# Fitting a minibinder to a four helix bundle protein

A phenylalanine sits near the middle of this binding site, with aliphatic side chains and a few charged ones around it. It belongs to the target, a bacterial four helix bundle protein, of which the sequence here may be a single domain. A 90-residue minibinder lies along the site, making contact mainly through its second helix.

Target sequence: MKEESIIQKKSFAFAIEIYHLSKQLVAKKQFSIADQILRSGTSIGANVEEGHGGHSLKEFSLRISTAYKEAGETRYWLKLLMATGSLSEDQAGKLRTLSLEP

Starting binder sequence: PTKKELEGMSPAERELALLQDENKQAQELQLILQEEIKELQKEKLEKALEDGSESVEEILNNFSDEEREEFTKIADKVFAKREAKKAAAQ

Modelled complex:
């Protein structure tokens, strides 16, 4: 098979990781960002798959462009999580509060 | 992050490392997709020029300066083909 399947493999592996990240966010009651990042992160691979199964160059072009934009949105959410500490906040915040007050 | 690095991290440090790794993977995907987009836009422009589509300006307006330079070369190529066909048809 051709090297073209590399993007399919990488985008699917990424989707699996984003799925697990979304579940961690749900466990921390971060429902809105969990939903947003799950949608955008899994849409990368979904659009790659639709593009490779498409019936025209026009359909392929649309799907690949959409996958690119979804990857950009996913990076935005990841940066937001890093800047706010939202993924770790509940666990680390409680432990830090208890240890800092004495 | 390796298993060895994770063993030395607090829960907060592990989560930050996870997010950094996810961001790097998304960046790698974008780079691969960007190269595919460039090739598709080149093909799309060539087809639009051959068909005489009014979408040529819209296509060019969405490109970087580097992409526009490349597509100008494509436009010149298509125009040369049309002039050669006219001359041969006389």
């Amino acid at each position: 098979m051709k090297e073209e399947s590399i993007i399919q493999k990488k985008s699917f592996a990424f989707a699996i990781e984003i799925y697990h990240l979304s579940k961690q966010l749900v466990a921390k009651k971060q429902f809105s960002i969990a939903d947003q990042i799950l949608r955008s992160g899994t849409s990368i691979g979904a659009n790659v798959e639709e593009g490779h199964g498409g019936h025209s160059l026009k359909e392929f072009s649309l799907r690949i462009s959409t996958a690119y934009k979804e990857a950009g949105e996913t990076r935005y959410w990841l940066k937001l999580l890093m800047a706010t500490g939202s993924l770790s906040e509940d666990q680390a915040g409680k432990l830090r509060t208890l240890s800092l007050e004495p | 992050p390796t298993k060895k690095e994770l063993e030395g991290m607090s829960p907060a440090e592990r989560e930050l490392a996870l997010l950094q790794d996810e961001n790097k993977q998304a960046q790698e995907l974008q780079l691969i997709l960007q190269e595919e987009i460039k090739e598709l836009q080149k093909e799309k422009l060539e087809k639009a020029l051959e068909d005489g589509s009014e979408s040529v300006e819209e296509i060019l307006n969405n490109f970087s300066d580097e992409e526009r330079e490349e597509f100008t070369k494509i436009a010149d190529k298509v125009f040369a083909k049309r002039e050669a066909k006219k001359a041969a048809a006389q």

Every structure and every effect on binding described here comes from computation, not experiment. Each design swaps one or two binder residues and is compared with the best design so far, which is initially the starting binder.

## The central patch and its borders

Would you keep or drop a design that swaps Leu29 to Tyr and Glu43 to Leu? Drop it; predicted binding suffers badly. Binder Leu29 nestles among target Lys10, Ser11, Phe14 and Ile44, while binder Glu43 only grazes target Leu57. The new design has no reliable placement on the target. A bulky, polar-tipped tyrosine may not fit the leucine's space, but the two swaps cannot be judged separately.

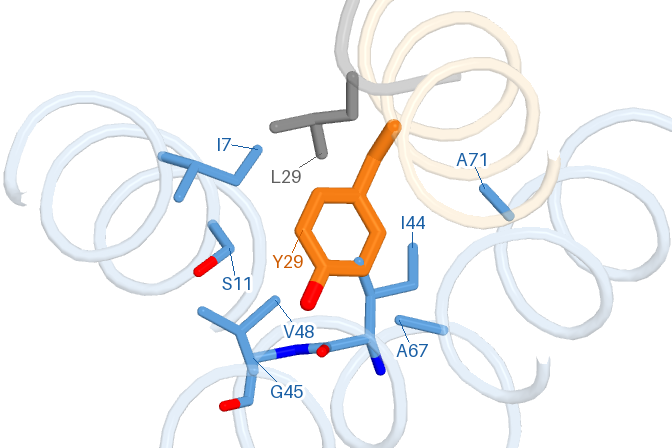
Leu29 to Tyr is laid onto the earlier pose, with the old side chain gray, the new one orange, and target residues including Ser11, Ile44 and Val48 blue. Each close-up shows one of several predicted models, with close polar atoms joined by dashes; the discussion ignores those that don't recur across predictions.

What does Ala26 to Lys do to the strength of the complex? It is predicted to weaken it greatly. The alanine's methyl group lies against target Phe14 and Arg75, and with lysine there, no convincing bound arrangement emerges. The long side chain probably lacks room, and it would also bring a positive charge close to the arginine.

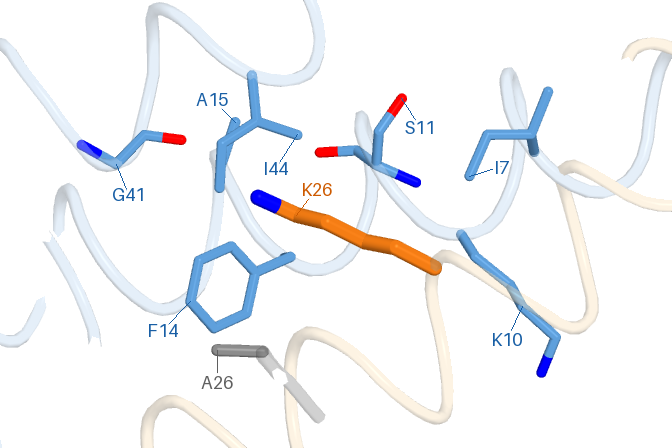
Ala26 to Lys is overlaid on the earlier pose, near target Lys10, Ser11, Phe14 and Ile44.

Would Gln20 to Met with Leu29 to Phe tighten or loosen the grip on the target? Loosen it severely, according to the prediction. Binder Gln20 only brushes target Met82, so the well-enclosed position 29 is the likelier reason that this design finds no dependable fit. Phenylalanine lacks tyrosine's hydroxyl, which suggests that the ring itself is the trouble, although neither aromatic is tried alone.

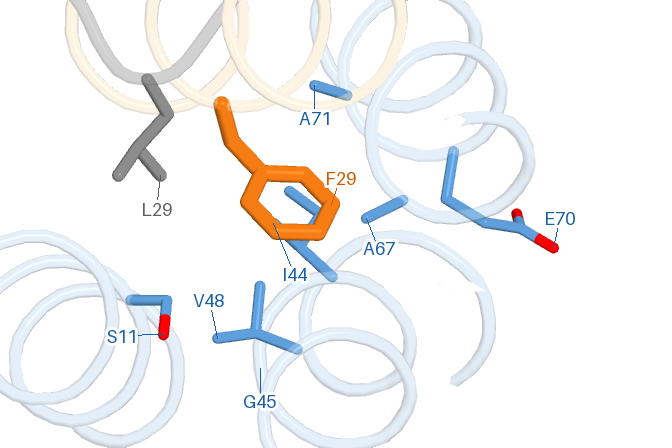
Leu29 to Phe is placed on the earlier pose among target Ser11, Ile44, Ala67 and Ala71.

Does the Leu33 to Ile design show enhanced affinity over the best design so far? No, its computed affinity is diminished. Leucine touches target Ile7, Ile64, Ala67 and Tyr68; isoleucine keeps the others but loses Ile64. Elsewhere, binder Gln25 loses its hydrogen bond to target Glu17, while binder Gln30 gains one to the backbone of target Tyr68. Leucine and isoleucine are isomers, so shape is the likely issue: branching nearer the backbone changes where the side chain can reach.

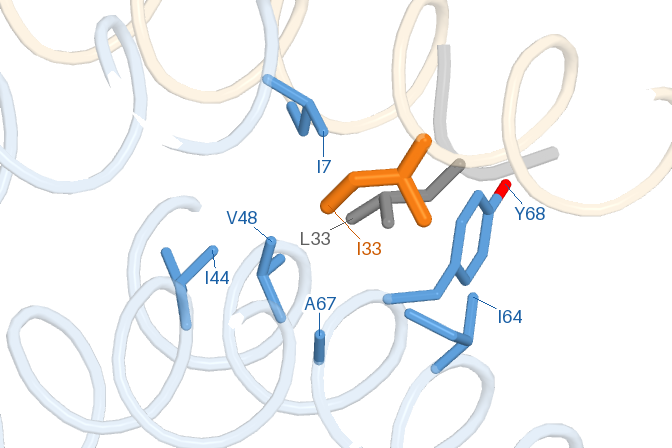
Leu33 to Ile is shown with target Ile7, Ile64, Ala67 and Tyr68.

Would Leu18 to Phe with Leu19 to Val count as affinity maturation? No, the pair erodes predicted affinity. Binder position 18 goes from skimming target Gln24 and Leu87 to resting on target Leu21. At binder position 19, valine keeps target Met82 and Leu87 but no longer reaches Leu21 or Leu81. Thinner coverage of this hydrophobic cluster plausibly outweighs the gains, which include a salt bridge between binder Glu28 and target Lys10.

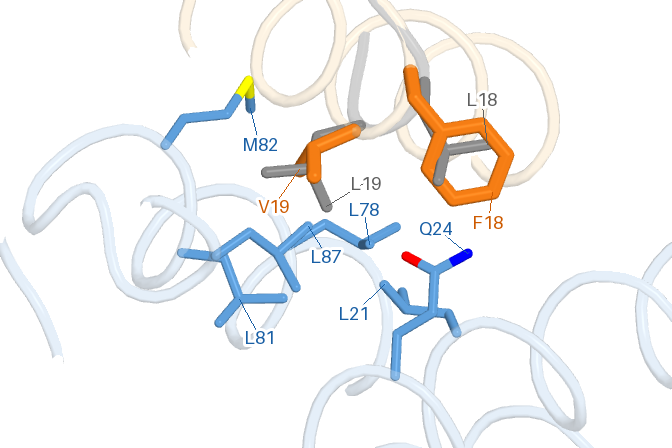
Leu18 to Phe and Leu19 to Val appear beside target Leu21, Leu81, Met82 and Leu87.

Suppose a colleague asks you to check Ile32 to Asp with Gln34 to Leu: is this a better binder? No, it is predicted to be a far poorer one. Binder Ile32 lies on target Ile7 and Lys10, and binder Gln34 on target Tyr68, but the new design cannot be placed with confidence. Aspartate might seem a good partner for the lysine, yet it removes the hydrocarbon surface that suits the target's isoleucine. Either swap could be responsible.

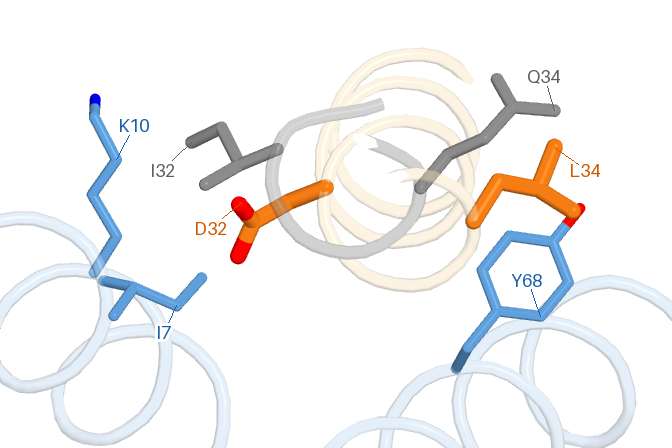
Ile32 to Asp and Gln34 to Leu are laid onto the earlier pose by target Ile7, Lys10 and Tyr68.

Is a design with Leu19 to Ile and Ala26 to Phe one to keep? No, drop it; modelled binding falls steeply. No trustworthy complex remains to inspect. Isoleucine could disturb the fit around target Leu81 and Met82, and a phenyl ring is a lot to accommodate where only a methyl group meets target Phe14 and Arg75. Crowding there would agree with the lysine result.

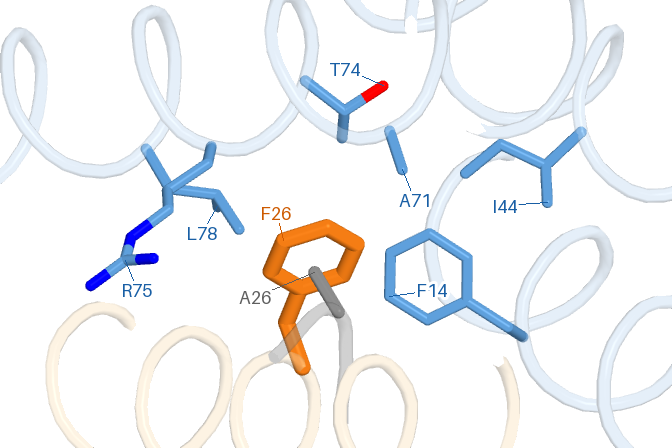
Ala26 to Phe is shown with target Phe14, Ile44, Arg75 and Leu78.

How does Leu18 to Ala alone affect the strength of the complex? It weakens it sharply in the prediction. The leucine makes only glancing contact with target Gln24 and Leu87, yet without it the binder has no settled position. The contacts do not explain so large an effect.

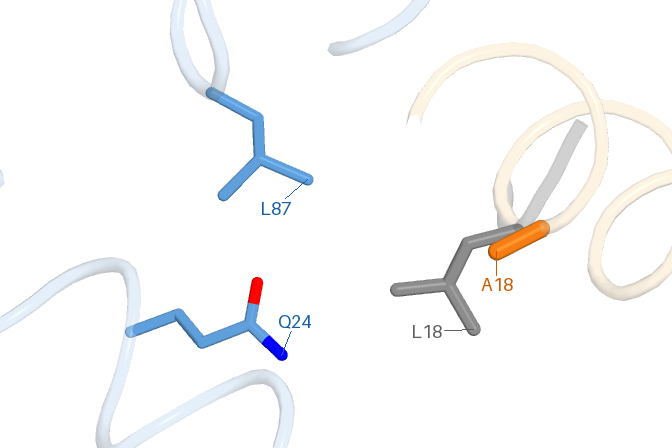
Leu18 to Ala is overlaid on the earlier pose next to target Gln24 and Leu87.

Would Leu29 to Asp tighten the binder's hold or loosen it? The expected hold is far looser. Leucine's packing against target Lys10, Ser11, Phe14 and Ile44 gives way to an uncertain placement. This swap isolates position 29, and burying a charge beside phenylalanine and isoleucine is probably costly. Taken with the aromatic designs, it suggests a need for a medium-sized aliphatic side chain.

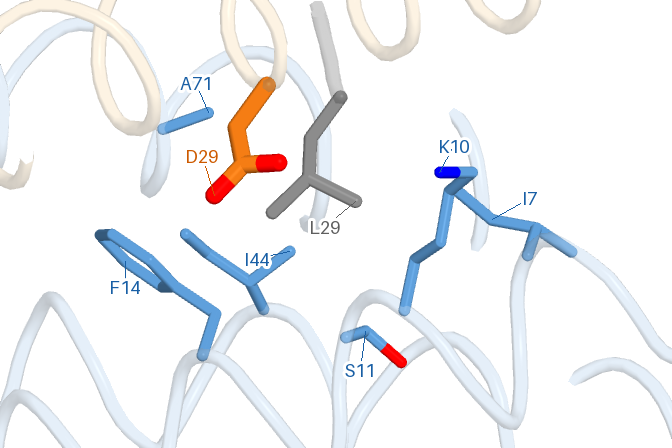
Leu29 to Asp is placed on the earlier pose among target Lys10, Ser11, Phe14 and Ile44.

Does Ala26 to Leu with Glu36 to Lys enhance affinity? No, predicted affinity is greatly diminished, and the bound arrangement is again unclear. Binder Glu36 only skirts target Ile7, Phe60 and Ile64, though reversing its charge may matter. Charged, aromatic and aliphatic replacements for binder Ala26 have now all accompanied large losses, which points to size as the shared problem.

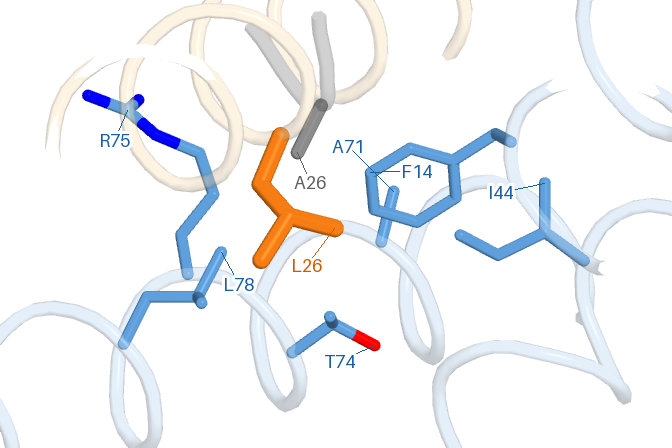
Ala26 to Leu is laid onto the earlier pose near target Phe14, Ala71, Arg75 and Leu78.

## Toward the ends of the binding helix

Would Gln41 to Phe be an affinity-maturing swap? Yes, it improves predicted affinity, and this becomes the best design so far. Neither side chain touches the target steadily. Elsewhere, binder Gln30 gains a hydrogen bond to the backbone of target Tyr68, binder Glu36 gains one to target His52, and binder Ile37 trades target Tyr68 for Ser61. The benefit seems indirect, perhaps a change in how the helix sits.

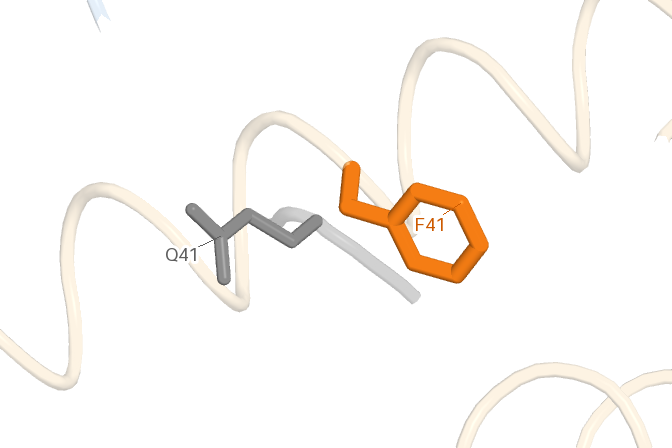
Gln41 to Phe is shown with the old binder laid onto the new pose and no target residue close enough to draw.

With Phe41 carried forward, do Glu15 to Trp and Gln20 to Trp make a better binder? No, they make a much poorer one by computation. Binder Glu15 lies against target Leu87 and Ser88 and hydrogen bonds to the serine's backbone, while binder Gln20 now rests on target Met82. The double tryptophan design has no credible docking position. Losing that hydrogen bond and adding bulky rings could both contribute.

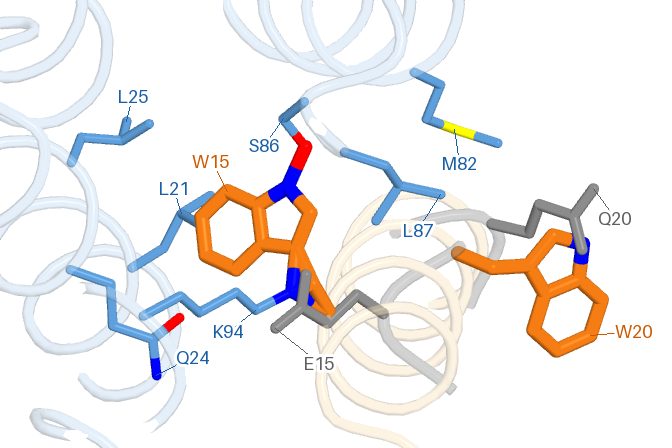
Glu15 to Trp and Gln20 to Trp appear with target Leu21, Gln24, Met82 and Leu87.

Would you keep Lys44 to Pro? Drop it; predicted binding suffers heavily. The lysine leans on target Leu57, whereas proline makes no lasting contact. Binder Glu36 also loses its hydrogen bond to target His52, and new contacts, including a salt bridge from binder Glu15 to target Lys28, do not compensate. Proline lacks the backbone NH used in helical hydrogen bonding, so it probably distorts this stretch.

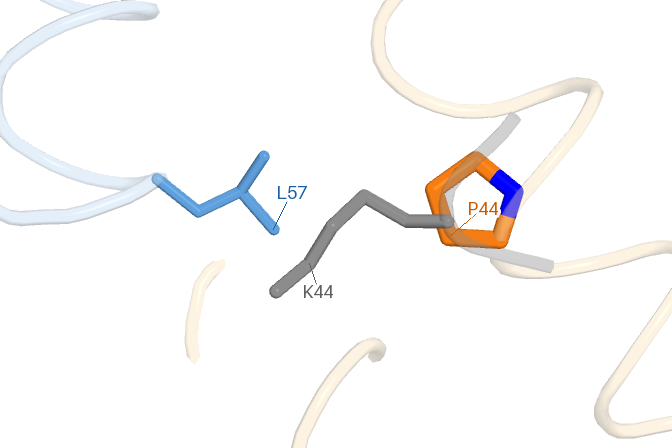
Lys44 to Pro is shown beside target Leu57.

## Along the face from target Glu17 to Ser61

What do Glu22 to Leu and Ile37 to Leu do to the complex? They are predicted to strengthen it, and both join Phe41 in the best design so far. Binder Glu22 touches target Leu78 but sits against the like-charged target Glu17. Leucine removes that pairing of charges, keeps both contacts and adds target Phe14 and Leu21.

At binder position 37, leucine retains target Phe60 and Ser61 and also reaches Ile64. Binder Glu28 gains a salt bridge to target Lys10 as well. Replacing repulsion with hydrophobic packing is an appealing explanation, but the credit belongs to the pair of swaps.

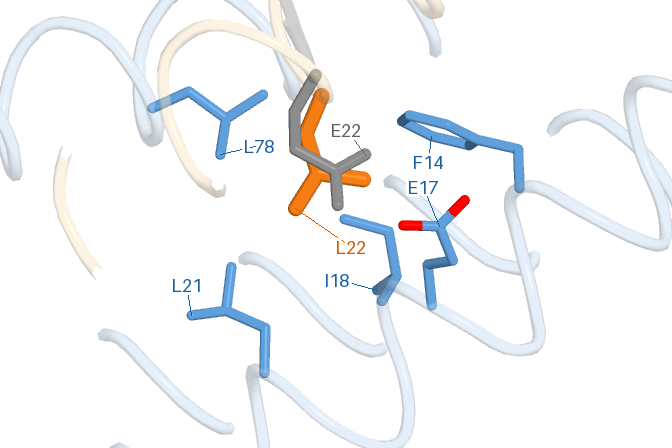
Glu22 to Leu is shown among target Phe14, Glu17, Ile18, Leu21 and Leu78.

Would Glu28 to Asp with Gln34 to Tyr tighten or loosen the grip? Likely neither; predicted binding is about the same, and the swaps are left behind. The shorter aspartate loses the salt bridge to target Lys10, and tyrosine only brushes target Tyr68, where glutamine sits more closely. These contacts appear dispensable, unless the swaps have offsetting effects.

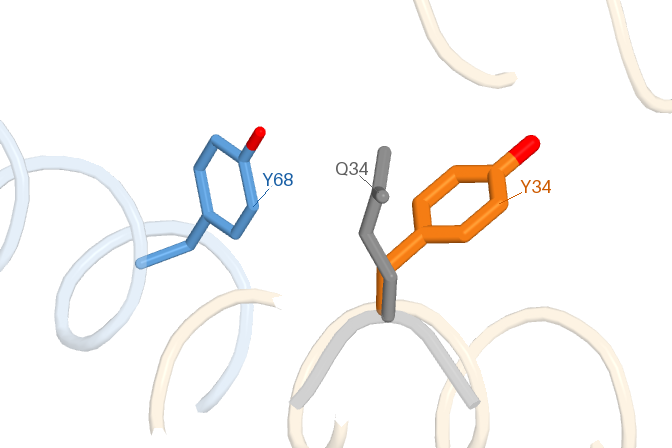
Gln34 to Tyr is shown next to target Tyr68.

Does Gln25 to Lys enhance affinity over the best design so far? No, computed affinity is comparable, so glutamine stays. Both side chains lie on target Phe14, and lysine replaces a hydrogen bond to target Glu17 with packing and a salt bridge. Charged groups must shed some water to pair, which may cancel the benefit.

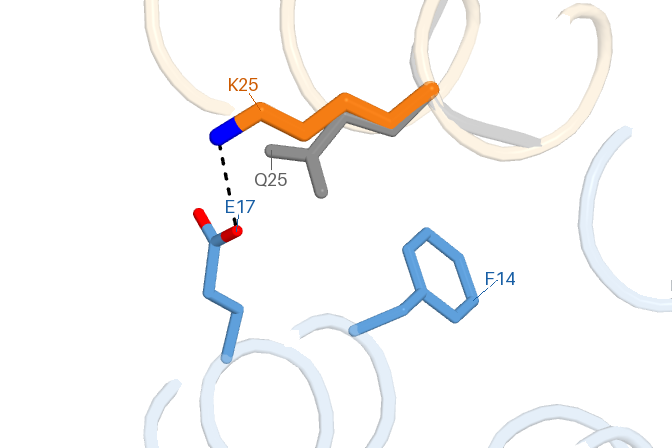
Gln25 to Lys is shown with target Phe14 and Glu17.

Would Lys44 to Ile with Phe63 to Tyr mature affinity? Yes, predicted affinity rises, and both swaps are carried forward. The new isoleucine keeps contact with target Leu57 and adds Lys58, a neighbor that may prefer an uncharged partner to another lysine. In a binder loop, position 63 exchanges packing against target Leu57 and Ser61 for a hydrogen bond to that serine, a role that suits tyrosine's hydroxyl.

Nearby, binder Leu40 gains contact with target Ser61 and Ile64, while binder Glu36 loses its hydrogen bond to target His52. Either swap, or both, could drive the improvement.

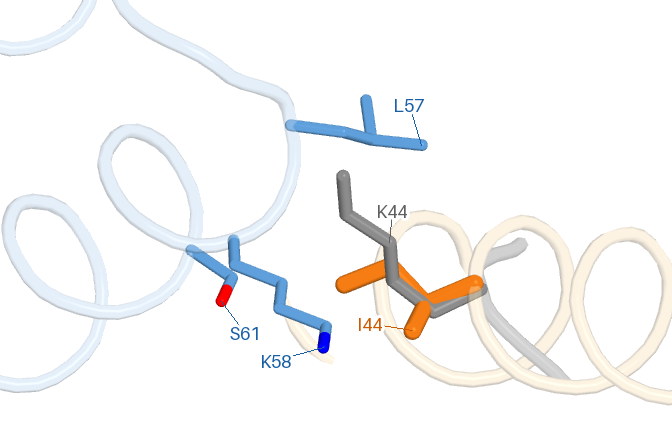
Lys44 to Ile is shown near target Leu57, Lys58 and Ser61, with the old binder laid onto the new pose.

If you are asked to check Gln25 to Lys again in this new background, is it now the better binder? No, the two are predicted to be on par, and the swap is not kept. Lysine again preserves contact with target Phe14 and forms a salt bridge to target Glu17. Glutamine's hydrogen bond seems to serve just as well.

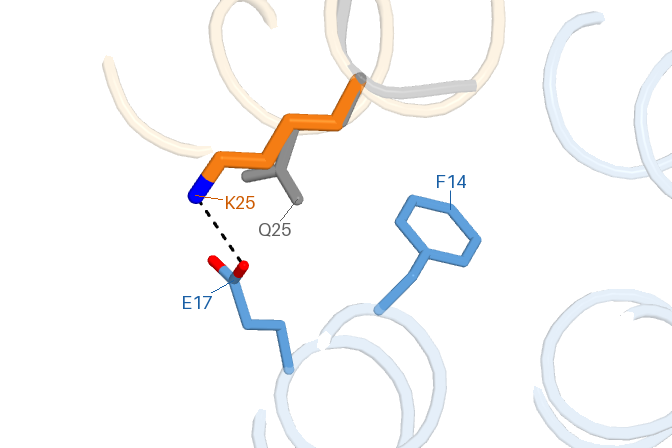
Gln25 to Lys appears beside target Phe14 and Glu17.

## The whole interface

The best design overall carries Glu22 to Leu, Ile37 to Leu, Gln41 to Phe, Lys44 to Ile and Phe63 to Tyr. It is predicted to bind far better than the starting binder, and its interface is modelled with confidence.

Final binder sequence: PTKKELEGMSPAERELALLQDLNKQAQELQLILQEELKELFKEILEKALEDGSESVEEILNNYSDEEREEFTKIADKVFAKREAKKAAAQ

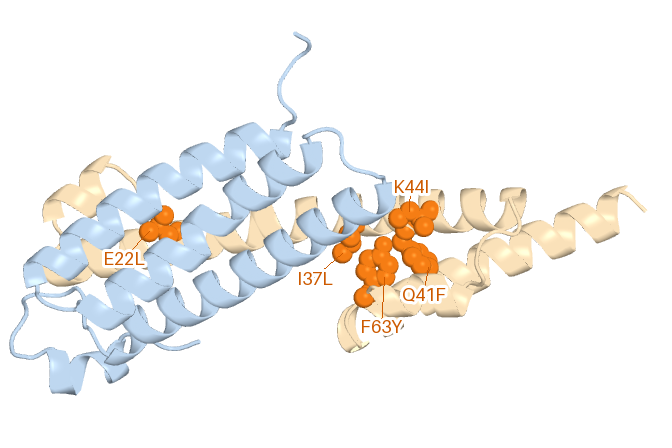
The final complex shows the target in pale blue and the binder in pale orange, with side chains that differ from the start as orange spheres.

The predictions favor a continuous helix with a stripe of aliphatic side chains. Binder Leu19 and Leu22 cover the cluster around target Leu21, Leu78 and Met82. Binder Leu29, Ile32 and Leu33 span the middle, from target Phe14 to Ile7 and Tyr68. Binder Leu37, Leu40 and Ile44 continue along the stretch from target Leu57 to Ser65. At binder position 26, against target Phe14 and Arg75, the small alanine is favored over everything tried.

Polar contacts line this stripe in the model. Binder Asn23 and Gln30 hydrogen bond to target Arg75, binder Glu15 pairs with target Lys28 and the backbone of Ser88, and binder Tyr63 meets target Ser61. Binder position 25 accepts glutamine or lysine. The predictions also favor binder Leu18 and Phe41, despite their having little or no direct contact.

They argue against bulk at binder position 26, a negative charge or probably a ring at 29, branching near the backbone at 33 and possibly 19, and proline within the binding helix. Opposite target Glu17, they lean toward a hydrophobic side chain at binder position 22 in place of another acid.